Biochemist: How does a small binder grip a surface where greasy side chains, many of them methionines, lie across a sheet bordered by acidic residues? That is the problem posed by this DUF1795 domain-containing protein from Flavobacterium.

The target is: MKKLLKQKMLLFVSFIFFTTAVFAQEDDAVEEEMTQVAIDMKFNKSLYPMNEGNMYYSDTPKAVIMAMEVPQKYSEMKAELDSESQPEDLKNTKKGEFEEAGTKVIYFTGIMTDDTGKEIFMEILVKKATEDTCIMITSMYELSAKEKFSKEARKAILSAKIVQ

The starting minibinder, 67 residues long, is: SPKKFFKVILILTIKYAFAYFNRLDSRSSLKEEVEEFFEEFEEYAKENLSPEEFELFMRVMRQLRRQ

Here is the predicted structure of the unmutated complex.
């Protein structure tokens, strides 16, 4: 067995098409292919002391920044955003596109309110990753902490890349 | 009319990030509550997406659950 990551993934996925009895043993040992979608981003990570995969977060002030790969073309995501009505429960929503250093980025922002009445700034940024996929960054922070966090999502999306 | 895939992904990423954001004050049972969210949201996505879009959505969902 090529005890390499790919072989583990194939055993996980796994001869699913084989006889069913064998599957049960394979599931126990398979490492996730989470490392297959590792996204390298540059931003001030010291502002977000906690980290899980592609998610970074702070408890005080509360803030989250996360990245993911979305299996849709950039052009299709932009077309959907241009035609999309605003989600309910968001205030002061803004959407559009900007270009910096030859990189096009879709943005969508708004203000959320939690159960205690605290206002939260939400920002989503999208750029092309491959011909068929995009990188999406989701950022949230306490609106009162805007001066601390407001620049980080843009730094992240402009530097983001799939590592694999 | 336009596809709903991006809208569903937007809602997913917003709700998922907000769960972590909101739960930073209270840490009990976070894992169980996040899994319950994924199960309920999967049903929402199935009702709102075409079969082809739903398959793509499930790729994103699995990516998030593996973090």
């Amino acid at each position: 067995m090529k005890k390499l990551l790919k072989q583990k993934m194939l055993l996980f996925v796994s001869f699913i098409f084989f006889t069913t009895a064998v599957f049960a043993q394979e599931d126990d040992a398979v490492e996730e292919e989470m490392t297959q979608v590792a996204i390298d981003m540059k931003f001030n990570k010291s502002l977000y002391p906690m980290n899980e995969g592609n998610m970074y977060y702070s408890d005080t002030p509360k803030a989250v920044i996360m990245a993911m790969e979305v299996p849709q073309k950039y052009s299709e995501m932009k077309a959907e955003l241009d035609s999309e009505s605003q989600p309910e429960d968001l205030k002061n929503t803004k959407k559009g596109e900007f270009e910096e250093a030859g990189t096009k980025v879709i943005y969508f922002t708004g203000i959320m309110t939690d159960d205690t009445g605290k206002e939260i700034f939400m920002e989503i940024l999208v750029k092309k990753a491959t011909e068929d996929t995009c990188i999406m960054i989701t950022s949230m922070y306490e609106l009162s902490a805007k001066e601390k966090f407001s620049k980080e999502a843009r730094k992240a999306i402009l530097s983001a890349k799939i590592v694999q | 009319s336009p596809k709903k895939f991006f809208k569903v992904i937007l809602i997913l990423t917003i709700k998922y990030a907000f769960a972590y954001f909101n739960r930073l004050d209270s840490r009990s049972s976070l894992k169980e509550e996040v899994e319950e969210f994924f199960e309920e949201f999967e049903e929402y996505a199935k009702e709102n997406l075409s079969p082809e879009e739903f398959e793509l959505f499930m790729r994103v969902m699995r990516q998030l659950r593996r973090q």

Structural biologist: It has to cover the nonpolar patch while accommodating the polar rim. Here the binder's first helix lies across the sheet, with its third alongside, near target M68 and P71. Structures and outcomes alike are computed predictions, with no assay behind them. Each step is made on the best design so far, the incumbent, and compared with it.

Biochemist: Start with K7Q, F21L and L24K. K7 grazes target E80 and S85, F21 sits among target residues including V64, I120 and M140, and L24 meets target Y57, D59 and K62. Does the variant bind more tightly?

Structural biologist: Yes, it is predicted to, and it becomes the incumbent. In a shifted pose, Q7 hydrogen-bonds to target S85, L21 keeps its pocket but lets go of target Y141 and E142, and K24 forms a salt bridge with target D115. Better pairing with the rim may help, though no swap can be credited alone.

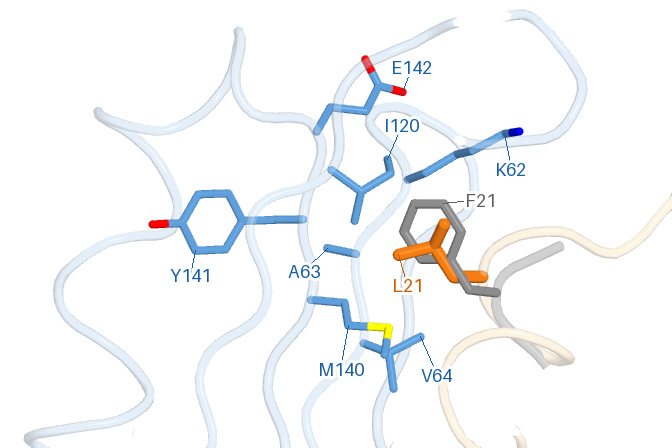
F21L beside target V64, I120 and M140, with the old side chain gray, the new one orange and target residues blue. Only one of the repeated predictions is pictured each time, with dashes for its possible hydrogen bonds; only those that persist from model to model count as bonds in the text.

Biochemist: L21 now touches target K62, A63, V64, I120 and M140. Would L21I be worth keeping?

Structural biologist: Not especially; predicted binding barely changes, so leucine stays. The pose shifts, but isoleucine reaches the same residues, suggesting that this pocket accepts either branching pattern.

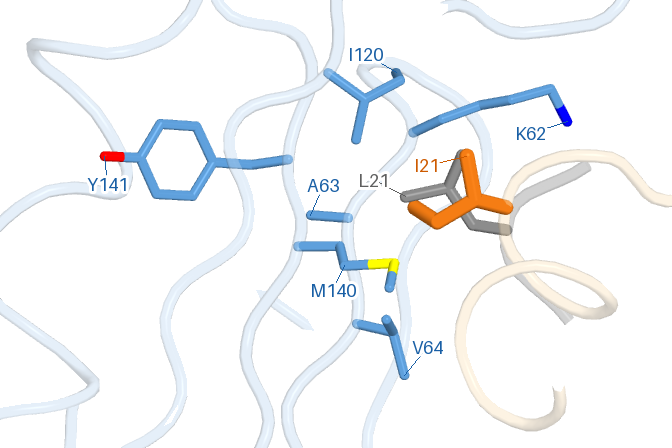
L21I among target K62, V64, I120 and M140.

Biochemist: In the third helix, V60 rests on target M68 and P71. Should I prioritize V60A?

Structural biologist: No, predicted binding falls sharply. Alanine scarcely reaches either residue, and the binder shifts. Valine's two extra carbons probably fill the space between this helix and the target.

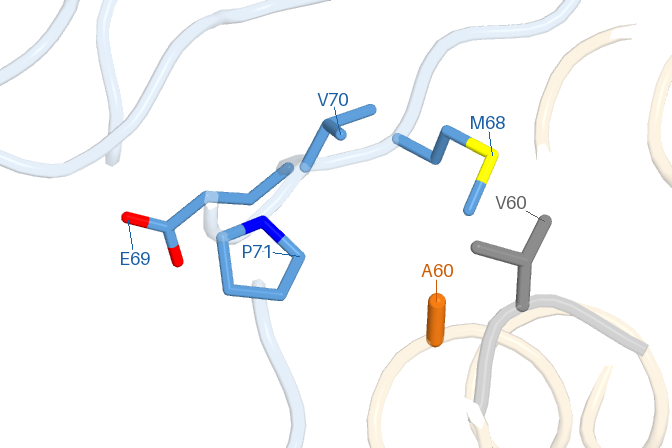
V60A beside target M68 and P71.

Biochemist: Take F6L, E42R and Q63E. F6 nestles against target M77, E80, L81 and M136, while E42 has no steady partner. Q63 touches target V37 and M68 and hydrogen-bonds to the target's E69 backbone. Good news or bad?

Structural biologist: Bad: predicted binding suffers greatly. The variant cannot be placed reliably, so its contacts are unknown. A new negative charge near target E69 could be unfavorable, but this step cannot separate the swaps.

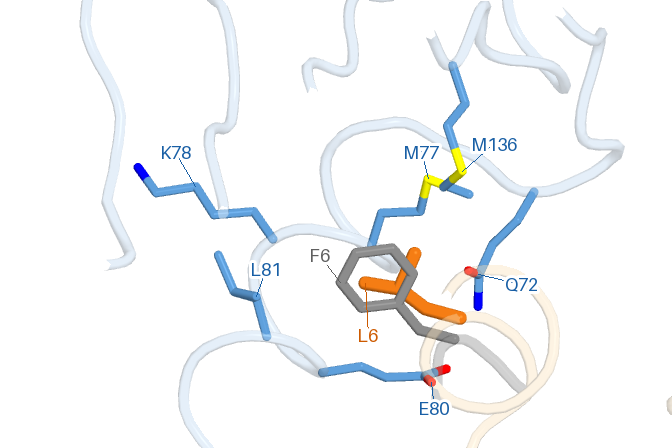
F6L laid onto the earlier pose, near target M77, E80, L81 and M136.

Biochemist: L10, in the first helix, leans on target I124. Would L10Y help or hurt the grip?

Structural biologist: It is expected to weaken it greatly. Tyrosine keeps that contact and reaches target E84, but the pose shifts, separating binder F5 from target V70 and binder F6 from target M136. The ring may be too bulky here.

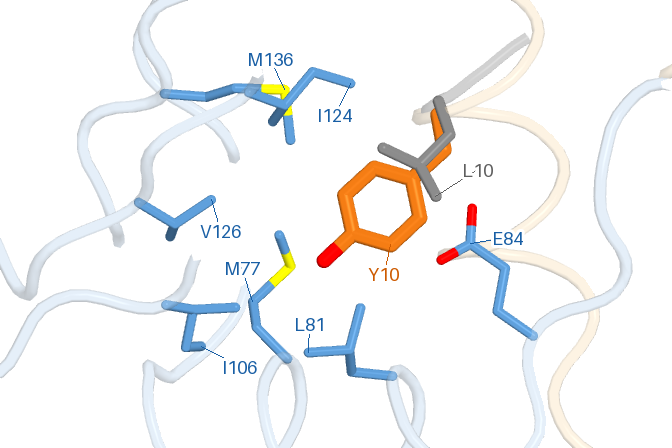
L10Y near target L81, E84 and I124.

Biochemist: Next come I14T, Y20F and M58L. I14 touches target M112, M122, I124 and M140. Y20 lies against target M55 and Y57 and hydrogen-bonds to target E52, and M58 has no lasting contact. Is binding tighter?

Structural biologist: No, it is essentially unchanged in the prediction, and the incumbent stays. T14 retains the methionines but loses target I124. F20 gives up target E52, keeps the other partners and adds target V64. The tyrosine hydroxyl looks dispensable, although the swaps could offset each other.

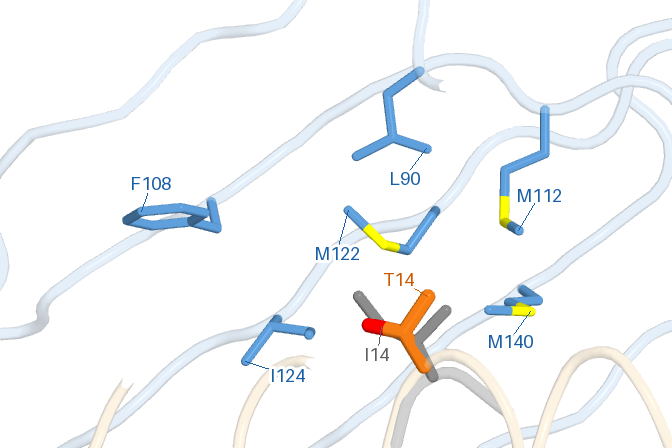
I14T among target M112, M122, I124 and M140.

Biochemist: A17, on the first helix, faces target M140. If I adopt A17L, is it worth keeping?

Structural biologist: No, modelled binding declines steeply. Leucine adds target M55, V64, M66 and T138, yet farther along the helix binder F6, Q7 and I9 each lose a contact. Alanine probably lets the helix lie close to the sheet, so extra local packing comes at a cost elsewhere.

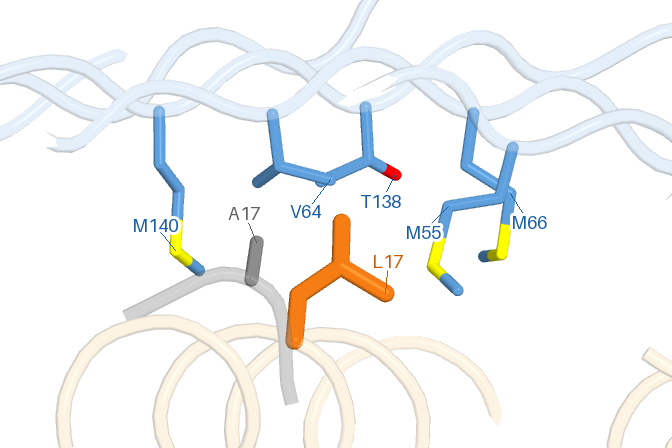
A17L facing target M55, V64, M66, T138 and M140.

Biochemist: L56, in the third helix, sits against target P71. Does L56Y deserve priority?

Structural biologist: No, computed binding drops a long way. Tyrosine only brushes the proline, the pose moves, and binder T13 loses its hydrogen bond to target T138. Aromatic rings often stack well on proline, but this geometry seems to suit leucine.

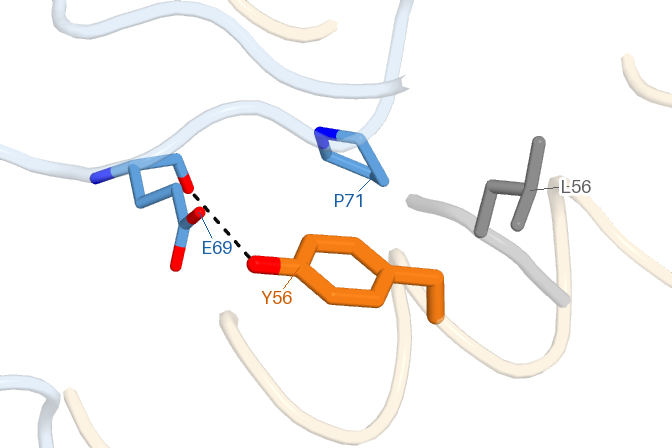
L56Y beside target E69 and P71.

Biochemist: Consider L56Q, R66L and Q67T. Besides L56 on target P71, R66 touches target Q36 and Q67 hydrogen-bonds to the target's N54 backbone. What is the news for binding?

Structural biologist: It is predicted to suffer. Q56 still meets the proline, but L66 and T67 have no stable partners. Releasing the binder's polar tail may contribute, though the swap at 56 could matter too.

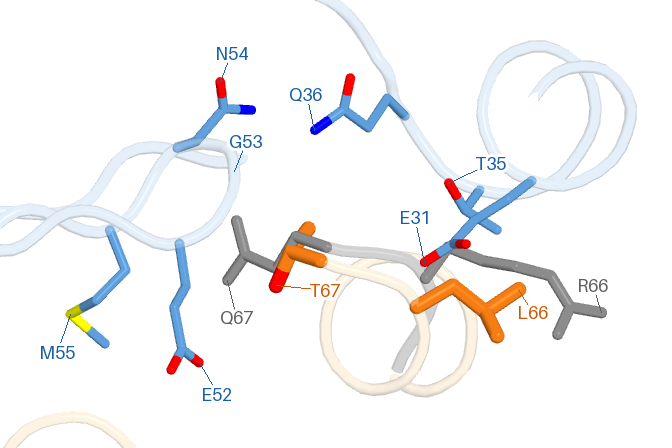
R66L and Q67T near target Q36, G53 and N54.

Biochemist: F5, early in the first helix, covers target V70, P71 and Q72. What would F5Q do to the grip?

Structural biologist: The predicted grip weakens severely, and no dependable pose emerges. I infer that the ring provides a broad nonpolar cover for this stretch that a flexible amide cannot replace.

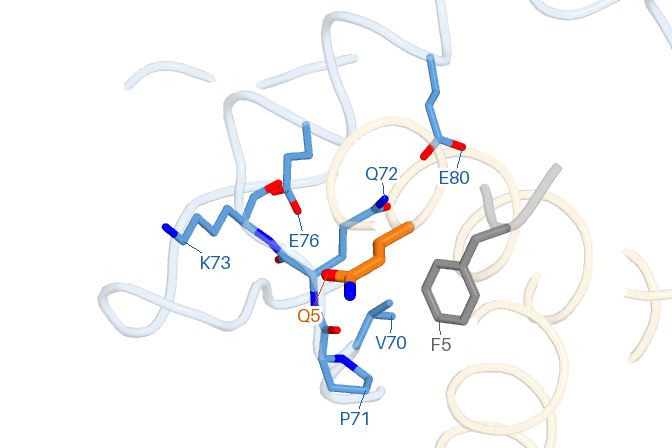
F5Q laid onto the earlier pose, beside target V70, P71 and Q72.

Biochemist: F54 is in the third helix and makes no regular contact with the target. Does F54I bind more tightly?

Structural biologist: No, predicted binding is far weaker. Isoleucine has no regular contact either, but the pose shifts and binder Q7 and Y20 lose interactions at the rim. Phenylalanine may brace the binder's own helices; direct contacts don't explain the result.

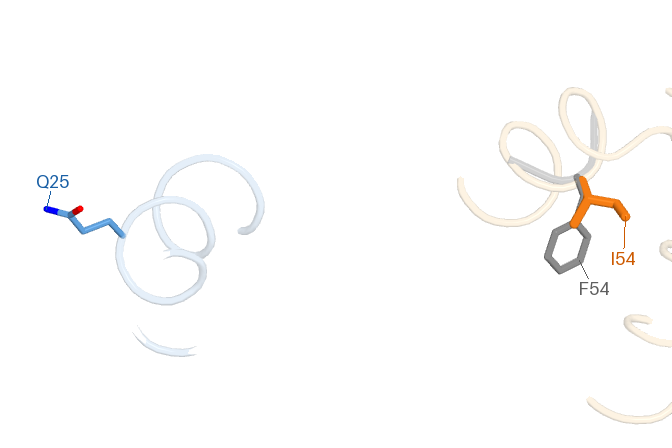
F54I with target Q25.

Biochemist: Back to F6, which lies against target M77, E80, L81 and M136. Would F6N be worth adopting?

Structural biologist: Not especially; computed binding hardly moves, so F6 stays. Asparagine still touches target M77 and E80, and hydrogen-bonds to the target's Q72 and E76 backbone. These bonds, along with new ones from the binder's tail, may make up for the lost nonpolar packing.

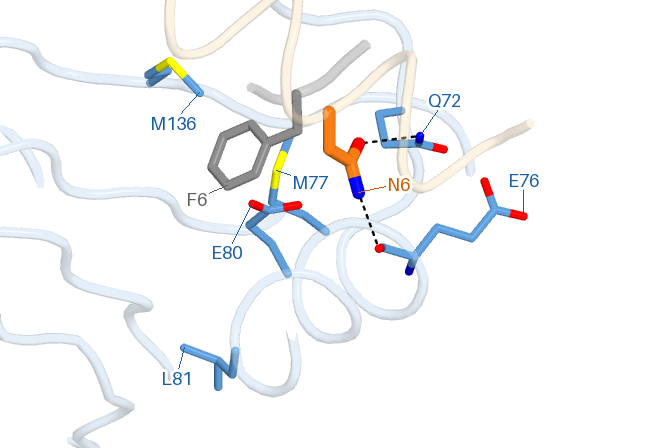
F6N among target Q72, E76, M77 and E80.

Biochemist: Now I9A, F18M and Y20Q, all on the first helix. I9 meets target V70 and M136, F18 meets target M112, D114 and M140, and Y20 meets target E52, M55 and Y57. Should I prioritize this one?

Structural biologist: No, expected binding falls heavily, with no trustworthy placement. Trimming I9 and removing two rings plausibly strips away too much packing surface, but I cannot apportion the loss.

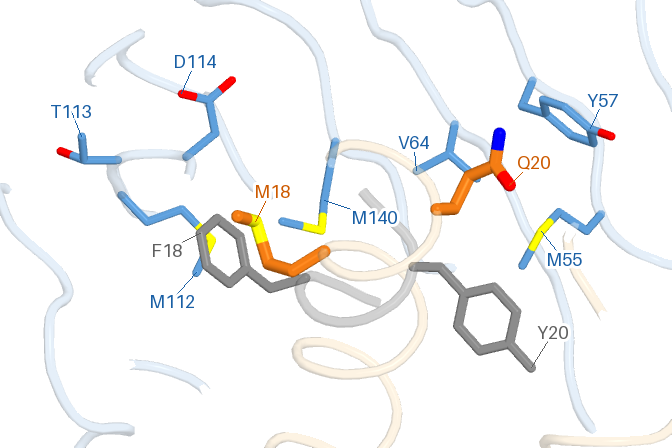
Y20Q and F18M laid onto the earlier pose, near target M55, Y57, M112 and M140.

Biochemist: How about K3R, R23Y and M58F? K3 skims target E80, loop residue R23 touches target Y57 and pairs with target D59, and M58 has no steady partner. Is that good or bad for binding?

Structural biologist: Very bad, by the prediction. R3 gains salt bridges to target E76 and E80, but neither Y23 nor F58 engages the target, and binder N22 loses its hydrogen bond to the target's D115 backbone. Losing the loop's charge pair may outweigh the gains, or F58 may disturb the bundle.

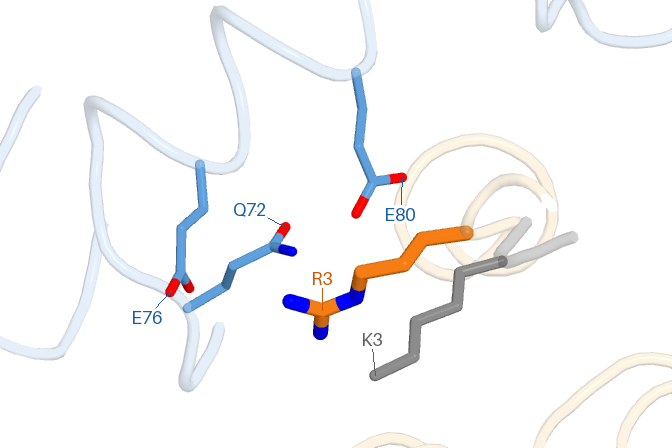
K3R near target Q72, E76 and E80.

Biochemist: This step combines E42D, L56I and L64V. E42, in the second helix, has no consistent contact, L56 meets target P71, and L64 meets target M68. Would the grip change?

Structural biologist: Yes, the modelled grip is much weaker. V64 adds target N54 and M66, I56 barely reaches the proline, and D42 remains unengaged. The binder shifts, and its T13 loses the hydrogen bond to target T138. Side chains that branch close to the backbone may seat the third helix differently, though none is tested alone.

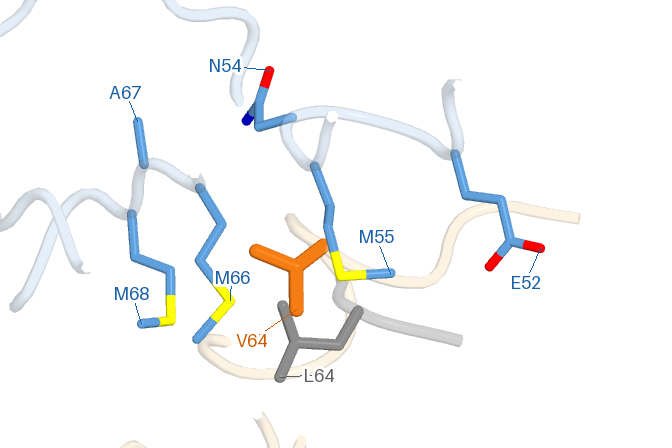
L64V beside target N54, M66 and M68.

Biochemist: Then Y16V, L56F and R66Q. Y16 lies on target M55 and M66, L56 on target P71 and R66 on target Q36. Is this tighter than the incumbent?

Structural biologist: No, it is predicted to be far weaker. In the altered pose, V16 only grazes target M55, Q66 only grazes target Q36, and F56 has no steady contact. Packing thins at every changed site, so any of them could contribute.

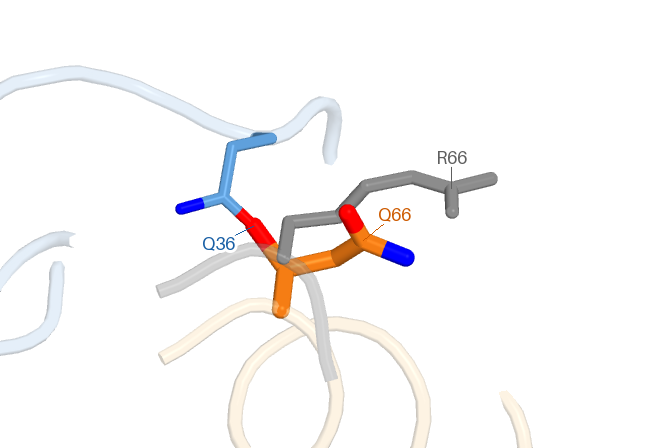
R66Q beside target Q36, with the old binder laid onto the new pose.

Biochemist: Would Y20V, E42L and L56E be worth keeping? Y20 engages target E52, M55 and Y57, E42 has no regular partner, and L56 covers target P71.

Structural biologist: No, predicted binding declines drastically, and the pose is too uncertain to read. Valine may be too short to replace the ring, and glutamate is probably a poor partner for proline, but their effects are not separated.

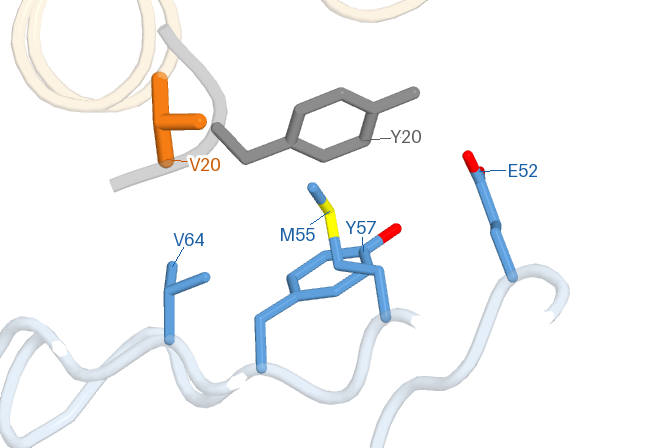
Y20V laid onto the earlier pose, near target E52, M55 and Y57.

Biochemist: Should F18W, N22A and Q63L be a priority? F18 touches target M112, D114 and M140, while N22 and Q63 hydrogen-bond to the target backbone at D115 and E69, respectively.

Structural biologist: No, computed binding falls steeply, leaving no reliable pose. Alanine and leucine side chains cannot make those hydrogen bonds, and tryptophan may crowd its site. Any of these could be responsible.

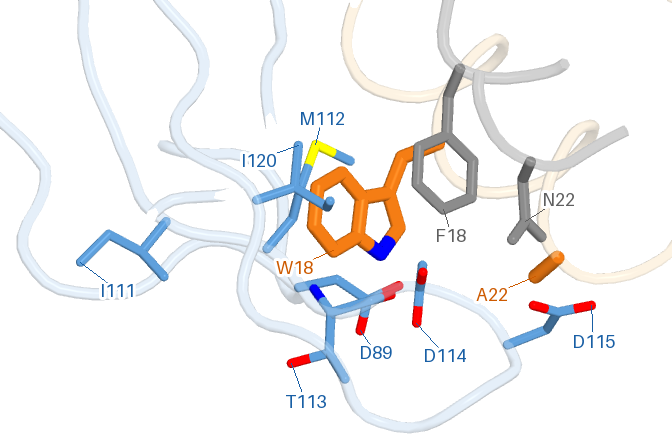
F18W and N22A laid onto the earlier pose, near target M112, D114 and D115.

Biochemist: A19 sits in the first helix without a steady target contact. Frankly, is A19I good or bad news?

Structural biologist: Good news: predicted binding rises, and this becomes the incumbent. I19 has no steady target contact either. Binder Q67 gains packing against target N54, while binder Q7 loses its bond to target S85, which hardly explains the gain. Isoleucine might firm up the binder's own packing.

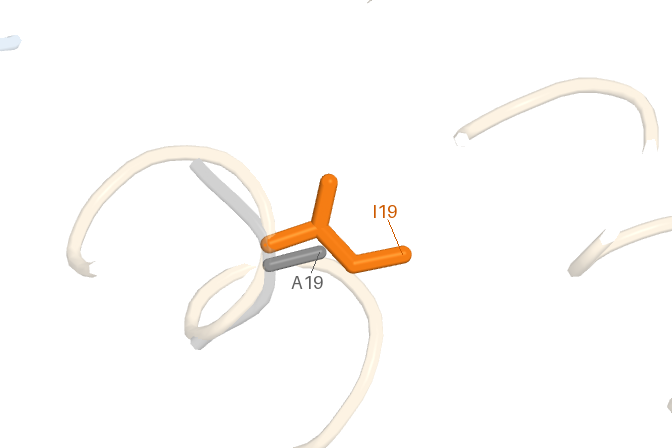
A19I, with no target residue close enough to be drawn.

Biochemist: Which design comes out best overall?

Structural biologist: That one, carrying K7Q, A19I, F21L and L24K. It is predicted to bind far better than the start, with a confidently modelled interface.

Its sequence is: SPKKFFQVILILTIKYAFIYLNRKDSRSSLKEEVEEFFEEFEEYAKENLSPEEFELFMRVMRQLRRQ

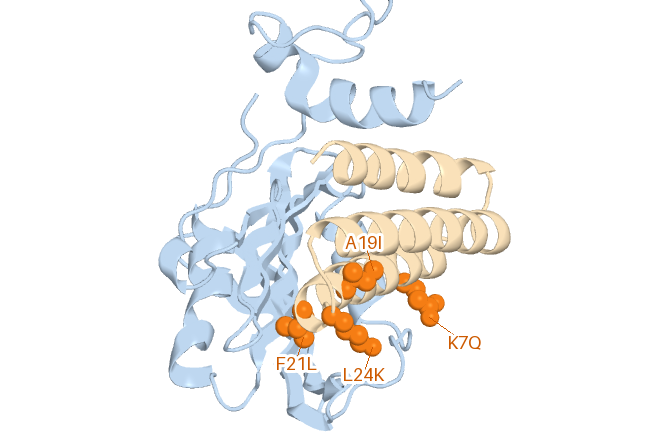
The final complex, with the target pale blue, the binder pale orange and side chains that differ from the start as orange spheres.

Biochemist: So what does this target want from a binder?

Structural biologist: The predictions favor a closely fitted, largely nonpolar first helix. Single swaps support a ring at binder position 5 over target V70 and P71, leucine at 10 against target I124, and a small alanine at 17 against target M140. Position 21 takes leucine or isoleucine, and 6 takes phenylalanine or a hydrogen-bonding asparagine. I9 and the rings at 16, 18 and 20 look worth retaining, though that evidence comes from combined swaps.

On the third helix, they favor L56 and V60 over the patch formed by target P71 and M68. Around the rim, the best design pairs binder R23 and K24 with target D59 and D115, and uses the amides of binder N22, Q63 and Q67 to reach the target backbone, although their separate contributions are unknown. Behind the interface, binder I19 and F54 are favored, perhaps as supports for the fold.

They argue against enlarging binder positions 10 and 17, shrinking 60, putting a ring at 56, or giving up the rings at 5 and 54. A swap that gains local contacts can still weaken predicted binding, so judge it by how both helices sit afterward.